# Substitutions in an antibody Fv against a PepSY domain-containing protein

The target is a bacterial PepSY domain-containing protein.

Target sequence: MSLLAKWCTLIMMTAALLGGPAQAADELGKDLTSTIALLGLPCGQVVRAKRLGDNDYLATCSNKMTYRVFVNAQGRVVAQKQ

Starting Fv, numbered sequentially along each chain: VH: EVQLVESGGGLVQPGGSLRLSCAASGFTIRDYFLSWVRQAPGKGLEWVSVIDPNGRTKYADSVKGRFTISRHNSKNTLYLQMNSLRAEDTAVYYCARFTEGNTVWGQGTTVTVSS VL: DIVMTQSPSFLSASVGDRVTITCRASQGISLYLAWYQQKPGKAPKLLIYAGDTLDSGVPSRFSGSGSGTEFTLTISSLQPEDFATYYCQQLDLSLVFTFGQGTKLEIK

A model of the two together, with the target as the first chain:
């Protein structure tokens, strides 16, 4: 298991632990913000997050960029600019 | 084109204070993990502090309560306020942007704490 | 806190040698492991990130491997410019960065 796969697991656990959709989305947004920053991509803060599937999210950033953040076939967390 | 430039180092007496600056260019500092790392003469690298995009901060135990990391987003500048300085704080202080790949370091600024 | 221990602390080798530097974490690493090269009077330079991924512009004689608590940096054929100090670094889930104590690689 790569170190990035462990990071993705943490994001999933944070969402589950917070309960209600609004709190889960806020904590998911913070974790996605940190993830995008570690990937070296401009974002500011994630202001809206949408779950597209398991380990697959659409993040809208305060700088108006949108990223799909997901675990690729190699087990690495990546972000694709939309 | 991404650069970090530290300034504000110098000679200071024990118990004194100093503020280090780190001017960033080529990226927006609010968007990244920004960190201070120091290296005492002839010693290894020691992490000092970090601020993340959410504004969360962490400090090494050796500096907690004495040092404060902050940033000024419109100046694109990271700061380290160092209070109650001790001889063991003598080091080269680097600022760094840590990412997966493309980690950027400044050239460092020297702080000497001595009578 | 996680302690990063490098082995050896000093290594004497000749140009053309294959060398291996080991970094051991006191607890499992959850996020990020990197290797840096530092020459006297200079800032550290990133070599390897994510345990095994070569940073852009780094010569292919450098490689990283490992998992769990043990990671290695290998230089397949030492060059004169590789004599430097090498550090491993990790980031834990609490946002604390930790460096190994360093390995000084000297010419034999």
């Amino acid at each position: 298991m790569s170190l990035l796969a462990k990071w993705c697991t943490l994001i999933m656990m944070t969402a589950a632990l917070l309960g209600g959709p609004a709190q889960a989305a806020d904590e998911l947004g913070k974790d996605l913000t940190s993830t995008i920053a570690l990937l070296g991509l401009p974002c500011g803060q994630v202001v809206r997050a949408k779950r597209l599937g398991d380990n697959d999210y659409l993040a809208t950033c305060s700088n108006k960029m949108t990223y799909r953040v997901f675990v690729n076939a190699q087990g690495r967390v990546v972000a694709q600019k939309q | 084109e991404v650069q970090l430039v530290e300034s504000g180092g110098g000679l200071v007496q024990p118990g004194g204070s100093l503020r280090l600056s780190c001017a960033a260019s080529g990226f927006t500092i609010r968007d990244y993990f920004l960190s201070w790392v120091r290296q005492a003469p002839g010693k290894g690298l020691e992490w000092v502090s970090v601020i993340d995009p959410n504004g969360r901060t962490k400090y090494a135990d050796s500096v907690k309560g004495r040092f404060t990391i902050s940033r000024h987003n419109s100046k694109n500048t990271l700061y380290l306020q160092m209070n109650s300085l001790r001889a063991e704080d003598t080091a080269v202080y680097y600022c760094a942007r840590f990412t997966e790949g493309n980690t950027v370091w400044g050239q460092g600024t020297t702080v000497t704490v001595s009578s | 806190d996680i302690v990063m221990t490098q082995s050896p602390s000093f290594l004497s080798a000749s140009v053309g040698d294959r060398v291996t530097i080991t970094c051991r974490a006191s607890q499992g690493i959850s996020l990020y492991l990197a290797w840096y090269q530092q020459k006297p009077g200079k800032a550290p330079k990133l070599l390897i990130y994510a345990g095994d991924t070569l940073d852009s512009g780094v010569p292919s004689r450098f490689s990283g491997s490992g998992s769990g608590t043990e990671f290695t940096l290998t230089i397949s054929s030492l060059q004169p410019e590789d004599f430097a100090t090498y550090y491993c670094q990790q980031l834990d889930l609490s946002l604390v960065f930790t460096f190994g104590q360093g390995t000084k690689l000297e010419i034999k």

All structures and binding effects here are computed predictions, not laboratory measurements.

Mutant 1 combines heavy-chain P53L with light-chain L31K. The original proline rests against target T33 and A37, and the leucine against target W7. The pair is predicted to be very harmful, and the starting Fv remains the working design. No reliable binding arrangement emerges, so contacts cannot explain the loss.

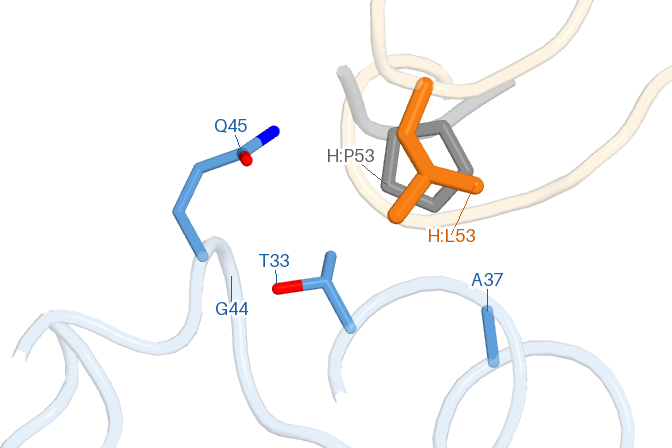
Heavy-chain P53L is shown with the old side chain gray, the new one orange, and target T33, A37, G44 and Q45 blue. Throughout, dashed lines are the polar contacts of just the one model drawn; the text counts only contacts that most of the models share.

Mutant 2 makes light-chain D92N and S94P in CDR-L3, where neither residue has a lasting target contact. The pair is predicted to boost binding and enters the working design. The Fv shifts: light-chain P94 meets target M1, S2 and L3, N92 grazes the same segment, and light-chain L31 and A50 reach target R76. Proline may stiffen the loop while adding nonpolar surface, although neither substitution is tested alone.

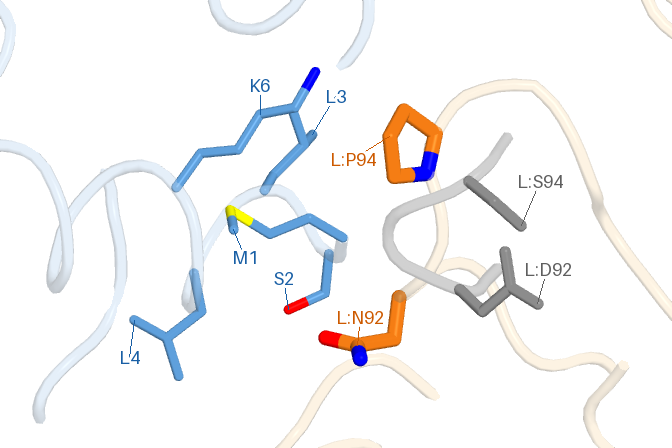
Light-chain D92N and S94P appear with target M1, S2, L3, L4 and K6, the old binder overlaid on the new pose.

Mutant 3 carries heavy-chain R30K and N54G. The arginine brushes target G44 and Q45; the asparagine lies against target K30 and hydrogen-bonds to its backbone and to target S34. Predicted binding diminishes sharply. The Fv moves, and neither replacement holds a contact, plausibly because glycine has no amide side chain to anchor CDR-H2 to the target helix.

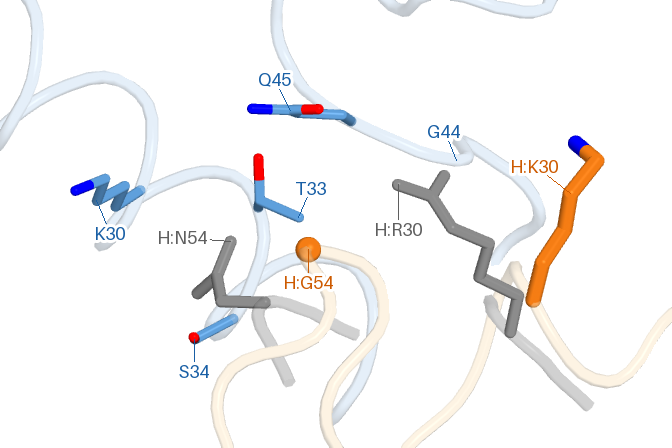
Heavy-chain N54G and R30K appear with target K30, T33, S34, G44 and Q45.

Mutant 4 introduces heavy-chain Y32W and D52R. The tyrosine contacts target G40 and hydrogen-bonds to its backbone, while the aspartate skims target S34. These substitutions are predicted to destabilize the complex severely. The Fv cannot be placed with confidence, so crowding by the larger side chains is only a conjecture.

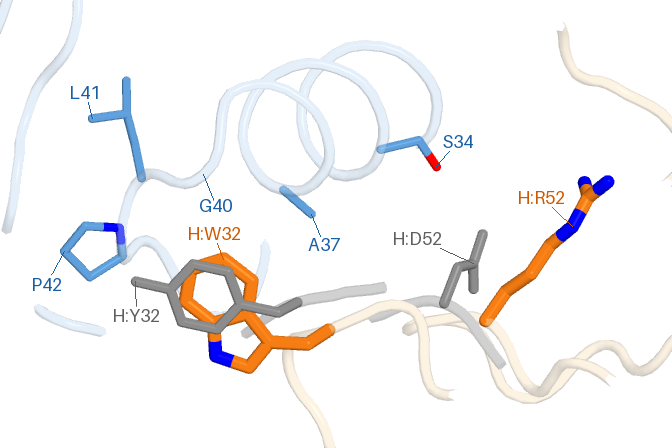
Heavy-chain Y32W and D52R appear with target S34, A37, G40, L41 and P42.

Mutant 5 makes light-chain S30T, N92F and F97V. The serine grazes target L4, the asparagine grazes target S2 and L3, and the phenylalanine sits against target L38. By the score, the mutant is far inferior. Shrinking the phenylalanine may sacrifice hydrophobic packing, but there is no dependable pose to confirm this.

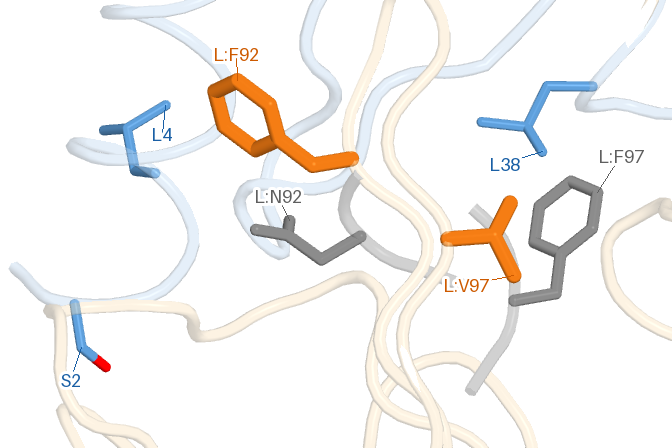
Light-chain N92F and F97V appear with target S2, L4 and L38.

Mutant 6 pairs heavy-chain Y32H, at the contact with target G40, with light-chain P94F, at the contact with target M1, S2 and L3. The combination is predicted to be strongly harmful. In a shifted complex, histidine only brushes target A37 and phenylalanine finds no regular partner, suggesting that neither ring replaces the original packing.

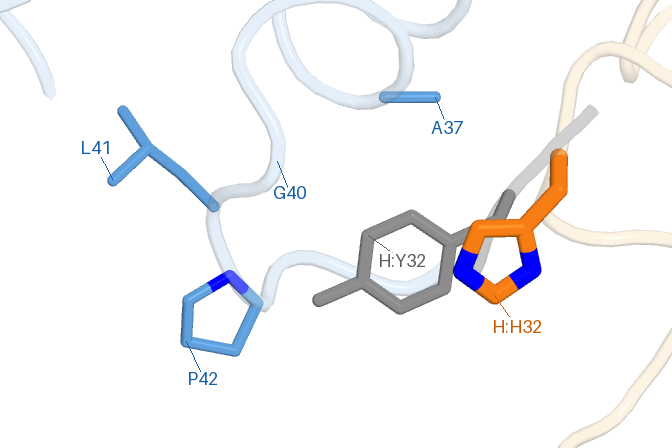
Heavy-chain Y32H appears with target A37, G40, L41 and P42.

Mutant 7 carries heavy-chain I29L and F33Y. The isoleucine has no persistent target contact; the phenylalanine covers S34, A37 and L38 on the target helix. Binding is predicted to diminish. Tyrosine retains that packing and adds a hydrogen bond to target S34, but heavy-chain N54 loses its bond to target K30, and light-chain A50 its bond to target R76. The hydroxyl may disturb the surrounding fit.

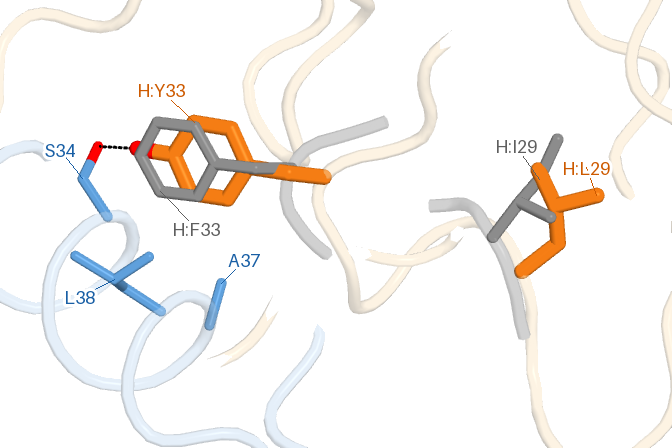
Heavy-chain F33Y and I29L appear with target S34, A37 and L38.

Mutant 8 combines heavy-chain F33L and E100S with light-chain A50V. The phenylalanine covers the target helix, the glutamate lies against target L38 and L39, and the alanine makes a backbone hydrogen bond to target R76. The set is predicted to destabilize the complex. Leucine misses target S34, serine keeps only a backbone hydrogen bond with target L38, and valine scarcely reaches target R76. Reduced packing is a likely cause.

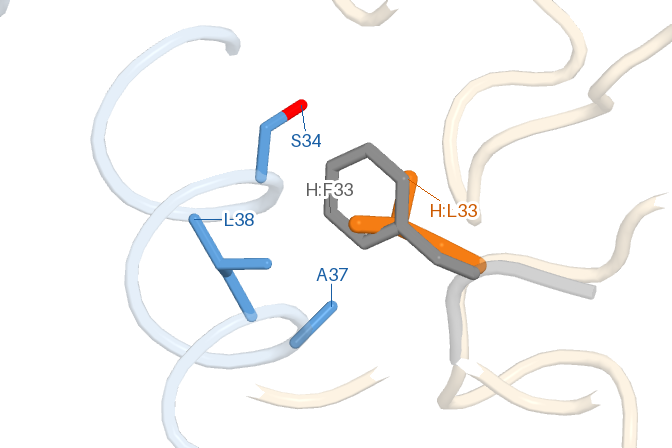
Heavy-chain F33L appears with target S34, A37 and L38.

Mutant 9 makes light-chain Y32F and T53I. The tyrosine contacts target L4, and the threonine grazes target R76. The pair is predicted to be harmless but offers no clear gain and is not retained. Phenylalanine meets target L3 and L38, apparently exchanging comparable hydrophobic contacts, while isoleucine stays peripheral.

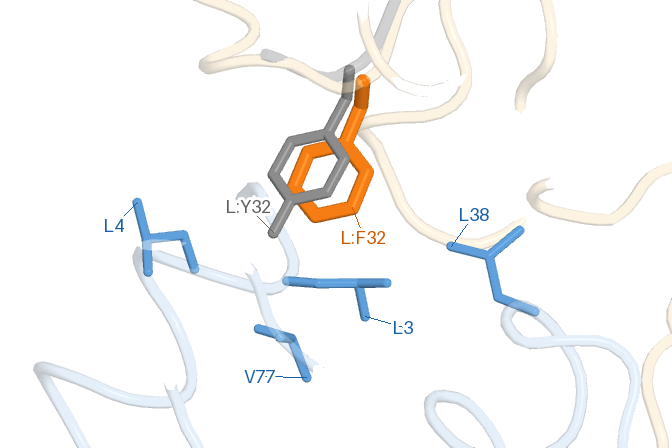
Light-chain Y32F appears with target L3, L4, L38 and V77.

Mutant 10 joins heavy-chain P53A to light-chain D52S. The proline rests on target T33 and A37, and the aspartate forms a salt bridge with target R76. The result is inferior by the score. Alanine makes only glancing contacts and serine loses the bridge, although heavy-chain E100 gains one with target R76. Looser packing on the helix may contribute.

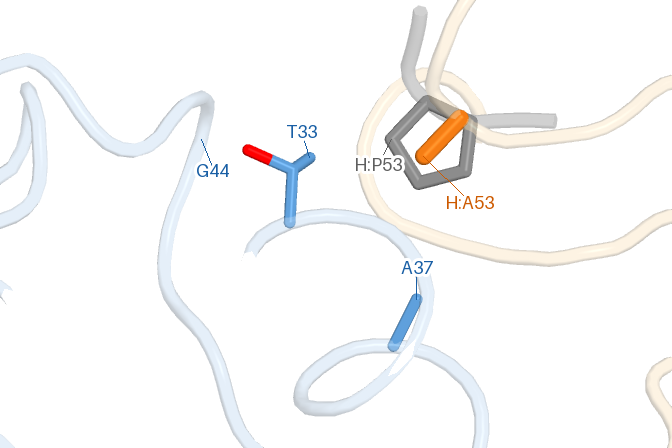
Heavy-chain P53A appears with target T33, A37 and G44.

Mutant 11 introduces heavy-chain Y32F and T103A. The tyrosine hydrogen-bonds to the backbone of target G40; the threonine has no regular target partner. The pair is predicted to stabilize the complex and joins the working design. Phenylalanine settles against target A37, G40 and L41, alanine remains out of contact, and light-chain A50 and D52 lose their bonds to target R76. Broader nonpolar packing probably outweighs the lost bonds, though T103A could act indirectly.

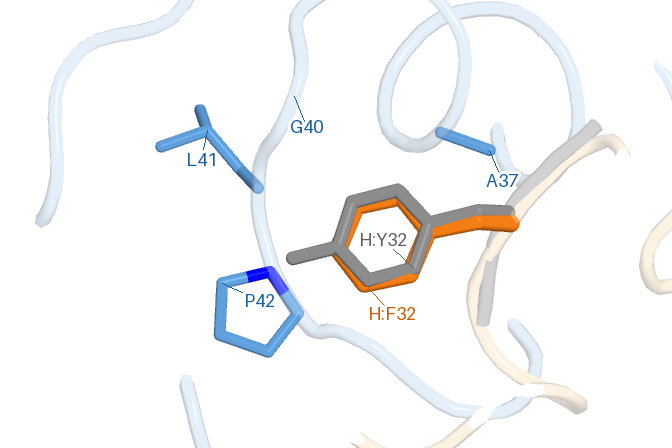
Heavy-chain Y32F appears with target A37, G40, L41 and P42.

Mutant 12 carries heavy-chain F33Y and N54S. The phenylalanine contacts target S34 and A37, and the asparagine hydrogen-bonds to target K30 and S34. Binding is predicted to diminish greatly. Tyrosine still covers the helix, but serine only brushes target T33 and Q45, and heavy-chain F32 leaves target A37 and L41. Serine may be too short to reproduce the asparagine's bonds.

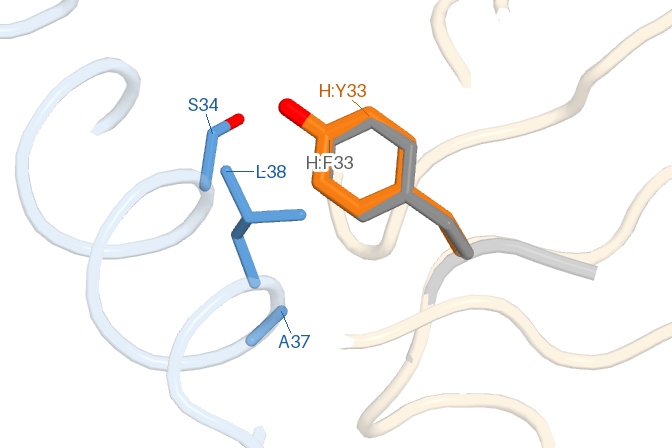
Heavy-chain F33Y appears with target S34, A37 and L38.

Mutant 13 pairs heavy-chain D31V with light-chain P94A. The aspartate lies against target P42 and hydrogen-bonds to the backbone of target G44; the proline has no lasting contact in the current working design. The predicted effect is very harmful. Valine touches target G44 without bonding, alanine stays unengaged, and heavy-chain F32 loses target A37 and L41. The aspartate may therefore help position its neighbor.

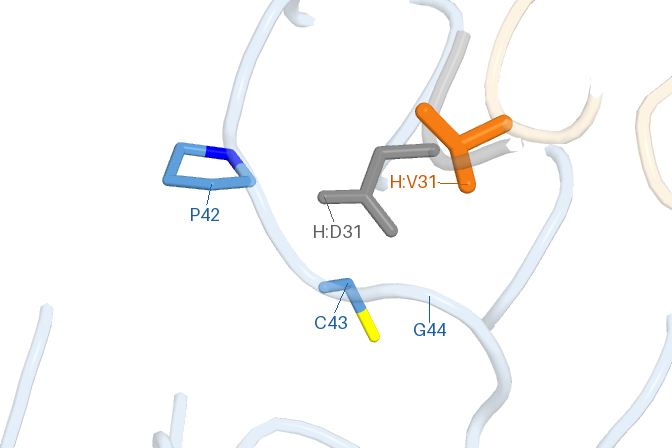
Heavy-chain D31V appears with target P42, C43 and G44.

Mutant 14 repeats light-chain P94A with heavy-chain D31Y, again replacing the partner of target P42 and G44. By the score it is inferior to the working design, though less so than mutant 13. The Fv shifts, tyrosine contacts target G44 without the hydrogen bond, and heavy-chain F32 loses target A37 but keeps target L41. That surviving contact may explain why tyrosine costs less than valine.

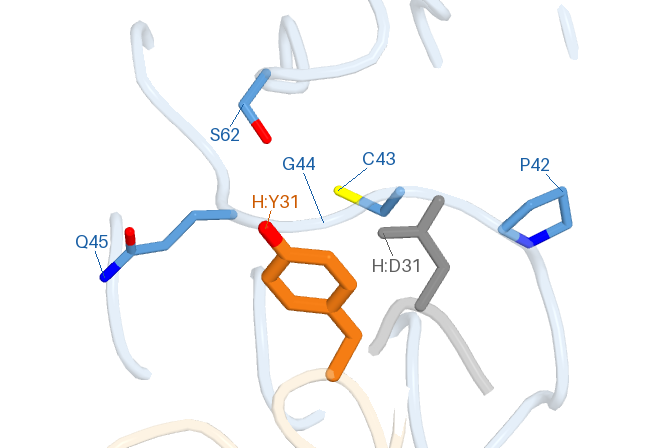
Heavy-chain D31Y appears with target P42, C43, G44, Q45 and S62.

Mutant 15 combines heavy-chain E100L with light-chain L31E and L93D. Heavy-chain E100 has a backbone hydrogen bond with target L38 and a salt bridge with target R76; light-chain L31 grazes that arginine, and light-chain L93 has no consistent contact. The set is predicted to be helpful and is carried forward. Heavy-chain L100 keeps the backbone bond and nestles against target L4 and L38, light-chain E31 takes over the salt bridge, and light-chain D93 skims target S2. The exchange seems to add hydrophobic packing while preserving charge pairing, though no substitution is isolated.

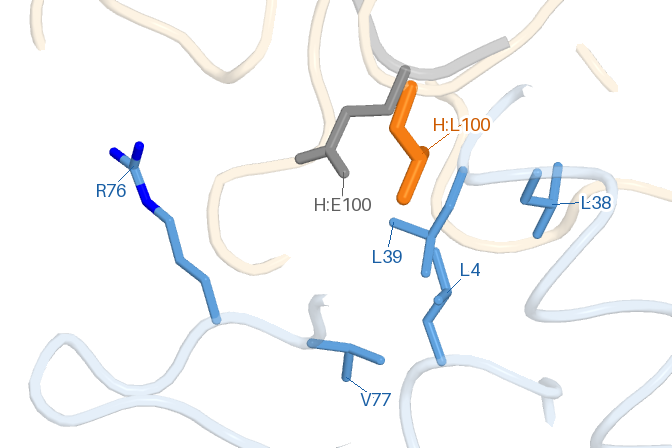
Heavy-chain E100L appears with target L4, L38, L39, R76 and V77.

Mutant 16 makes heavy-chain F32S and light-chain D52Q. The phenylalanine covers target A37, G40 and L41, while the aspartate now lacks a stable partner. The complex is predicted to be greatly destabilized. The Fv shifts, serine disengages, glutamine just reaches target R76, and heavy-chain D31 loses target P42 and G44. The ring probably helps seat CDR-H1 as a whole.

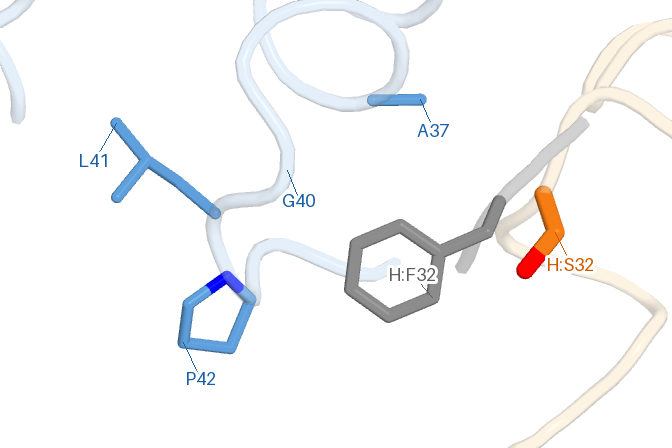
Heavy-chain F32S appears with target A37, G40, L41 and P42.

The best design is mutant 15, with a confidently modelled interface and predicted binding far superior to that of the starting Fv. It carries heavy-chain Y32F, E100L and T103A, and light-chain L31E, D92N, L93D and S94P.

Final sequence: VH: EVQLVESGGGLVQPGGSLRLSCAASGFTIRDFFLSWVRQAPGKGLEWVSVIDPNGRTKYADSVKGRFTISRHNSKNTLYLQMNSLRAEDTAVYYCARFTLGNAVWGQGTTVTVSS VL: DIVMTQSPSFLSASVGDRVTITCRASQGISEYLAWYQQKPGKAPKLLIYAGDTLDSGVPSRFSGSGSGTEFTLTISSLQPEDFATYYCQQLNDPLVFTFGQGTKLEIK

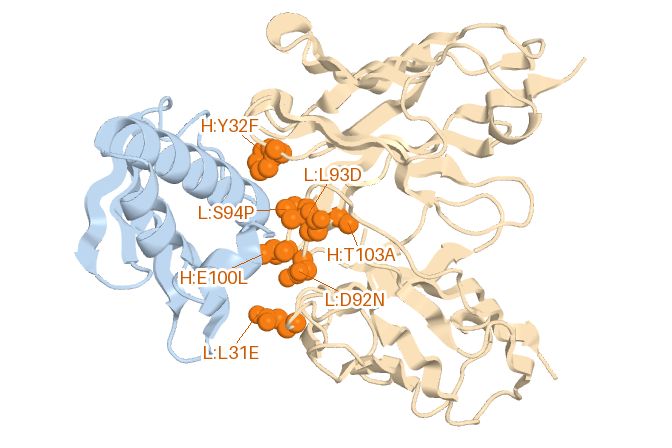
The final complex shows the target in pale blue, the binder in pale orange, and side chains changed from the start as orange spheres.

Against this target, the predictions favor a hydrophobic center bordered by polar anchors. Heavy-chain F32, F33, P53 and L100, with light-chain P94 and F97, supply nonpolar surface around target A37, L38, G40 and L41. At the edges, they favor heavy-chain aspartate 31 for the backbone of target G44, heavy-chain asparagine 54 for target K30 and S34, and an acidic partner for target R76, here light-chain E31.

They argue against shortening heavy-chain N54, replacing heavy-chain D31, F33 or P53, or putting serine, histidine or tryptophan at heavy-chain position 32. Because the substitutions come in groups, these preferences are inferred from combinations and are less certain for any single residue.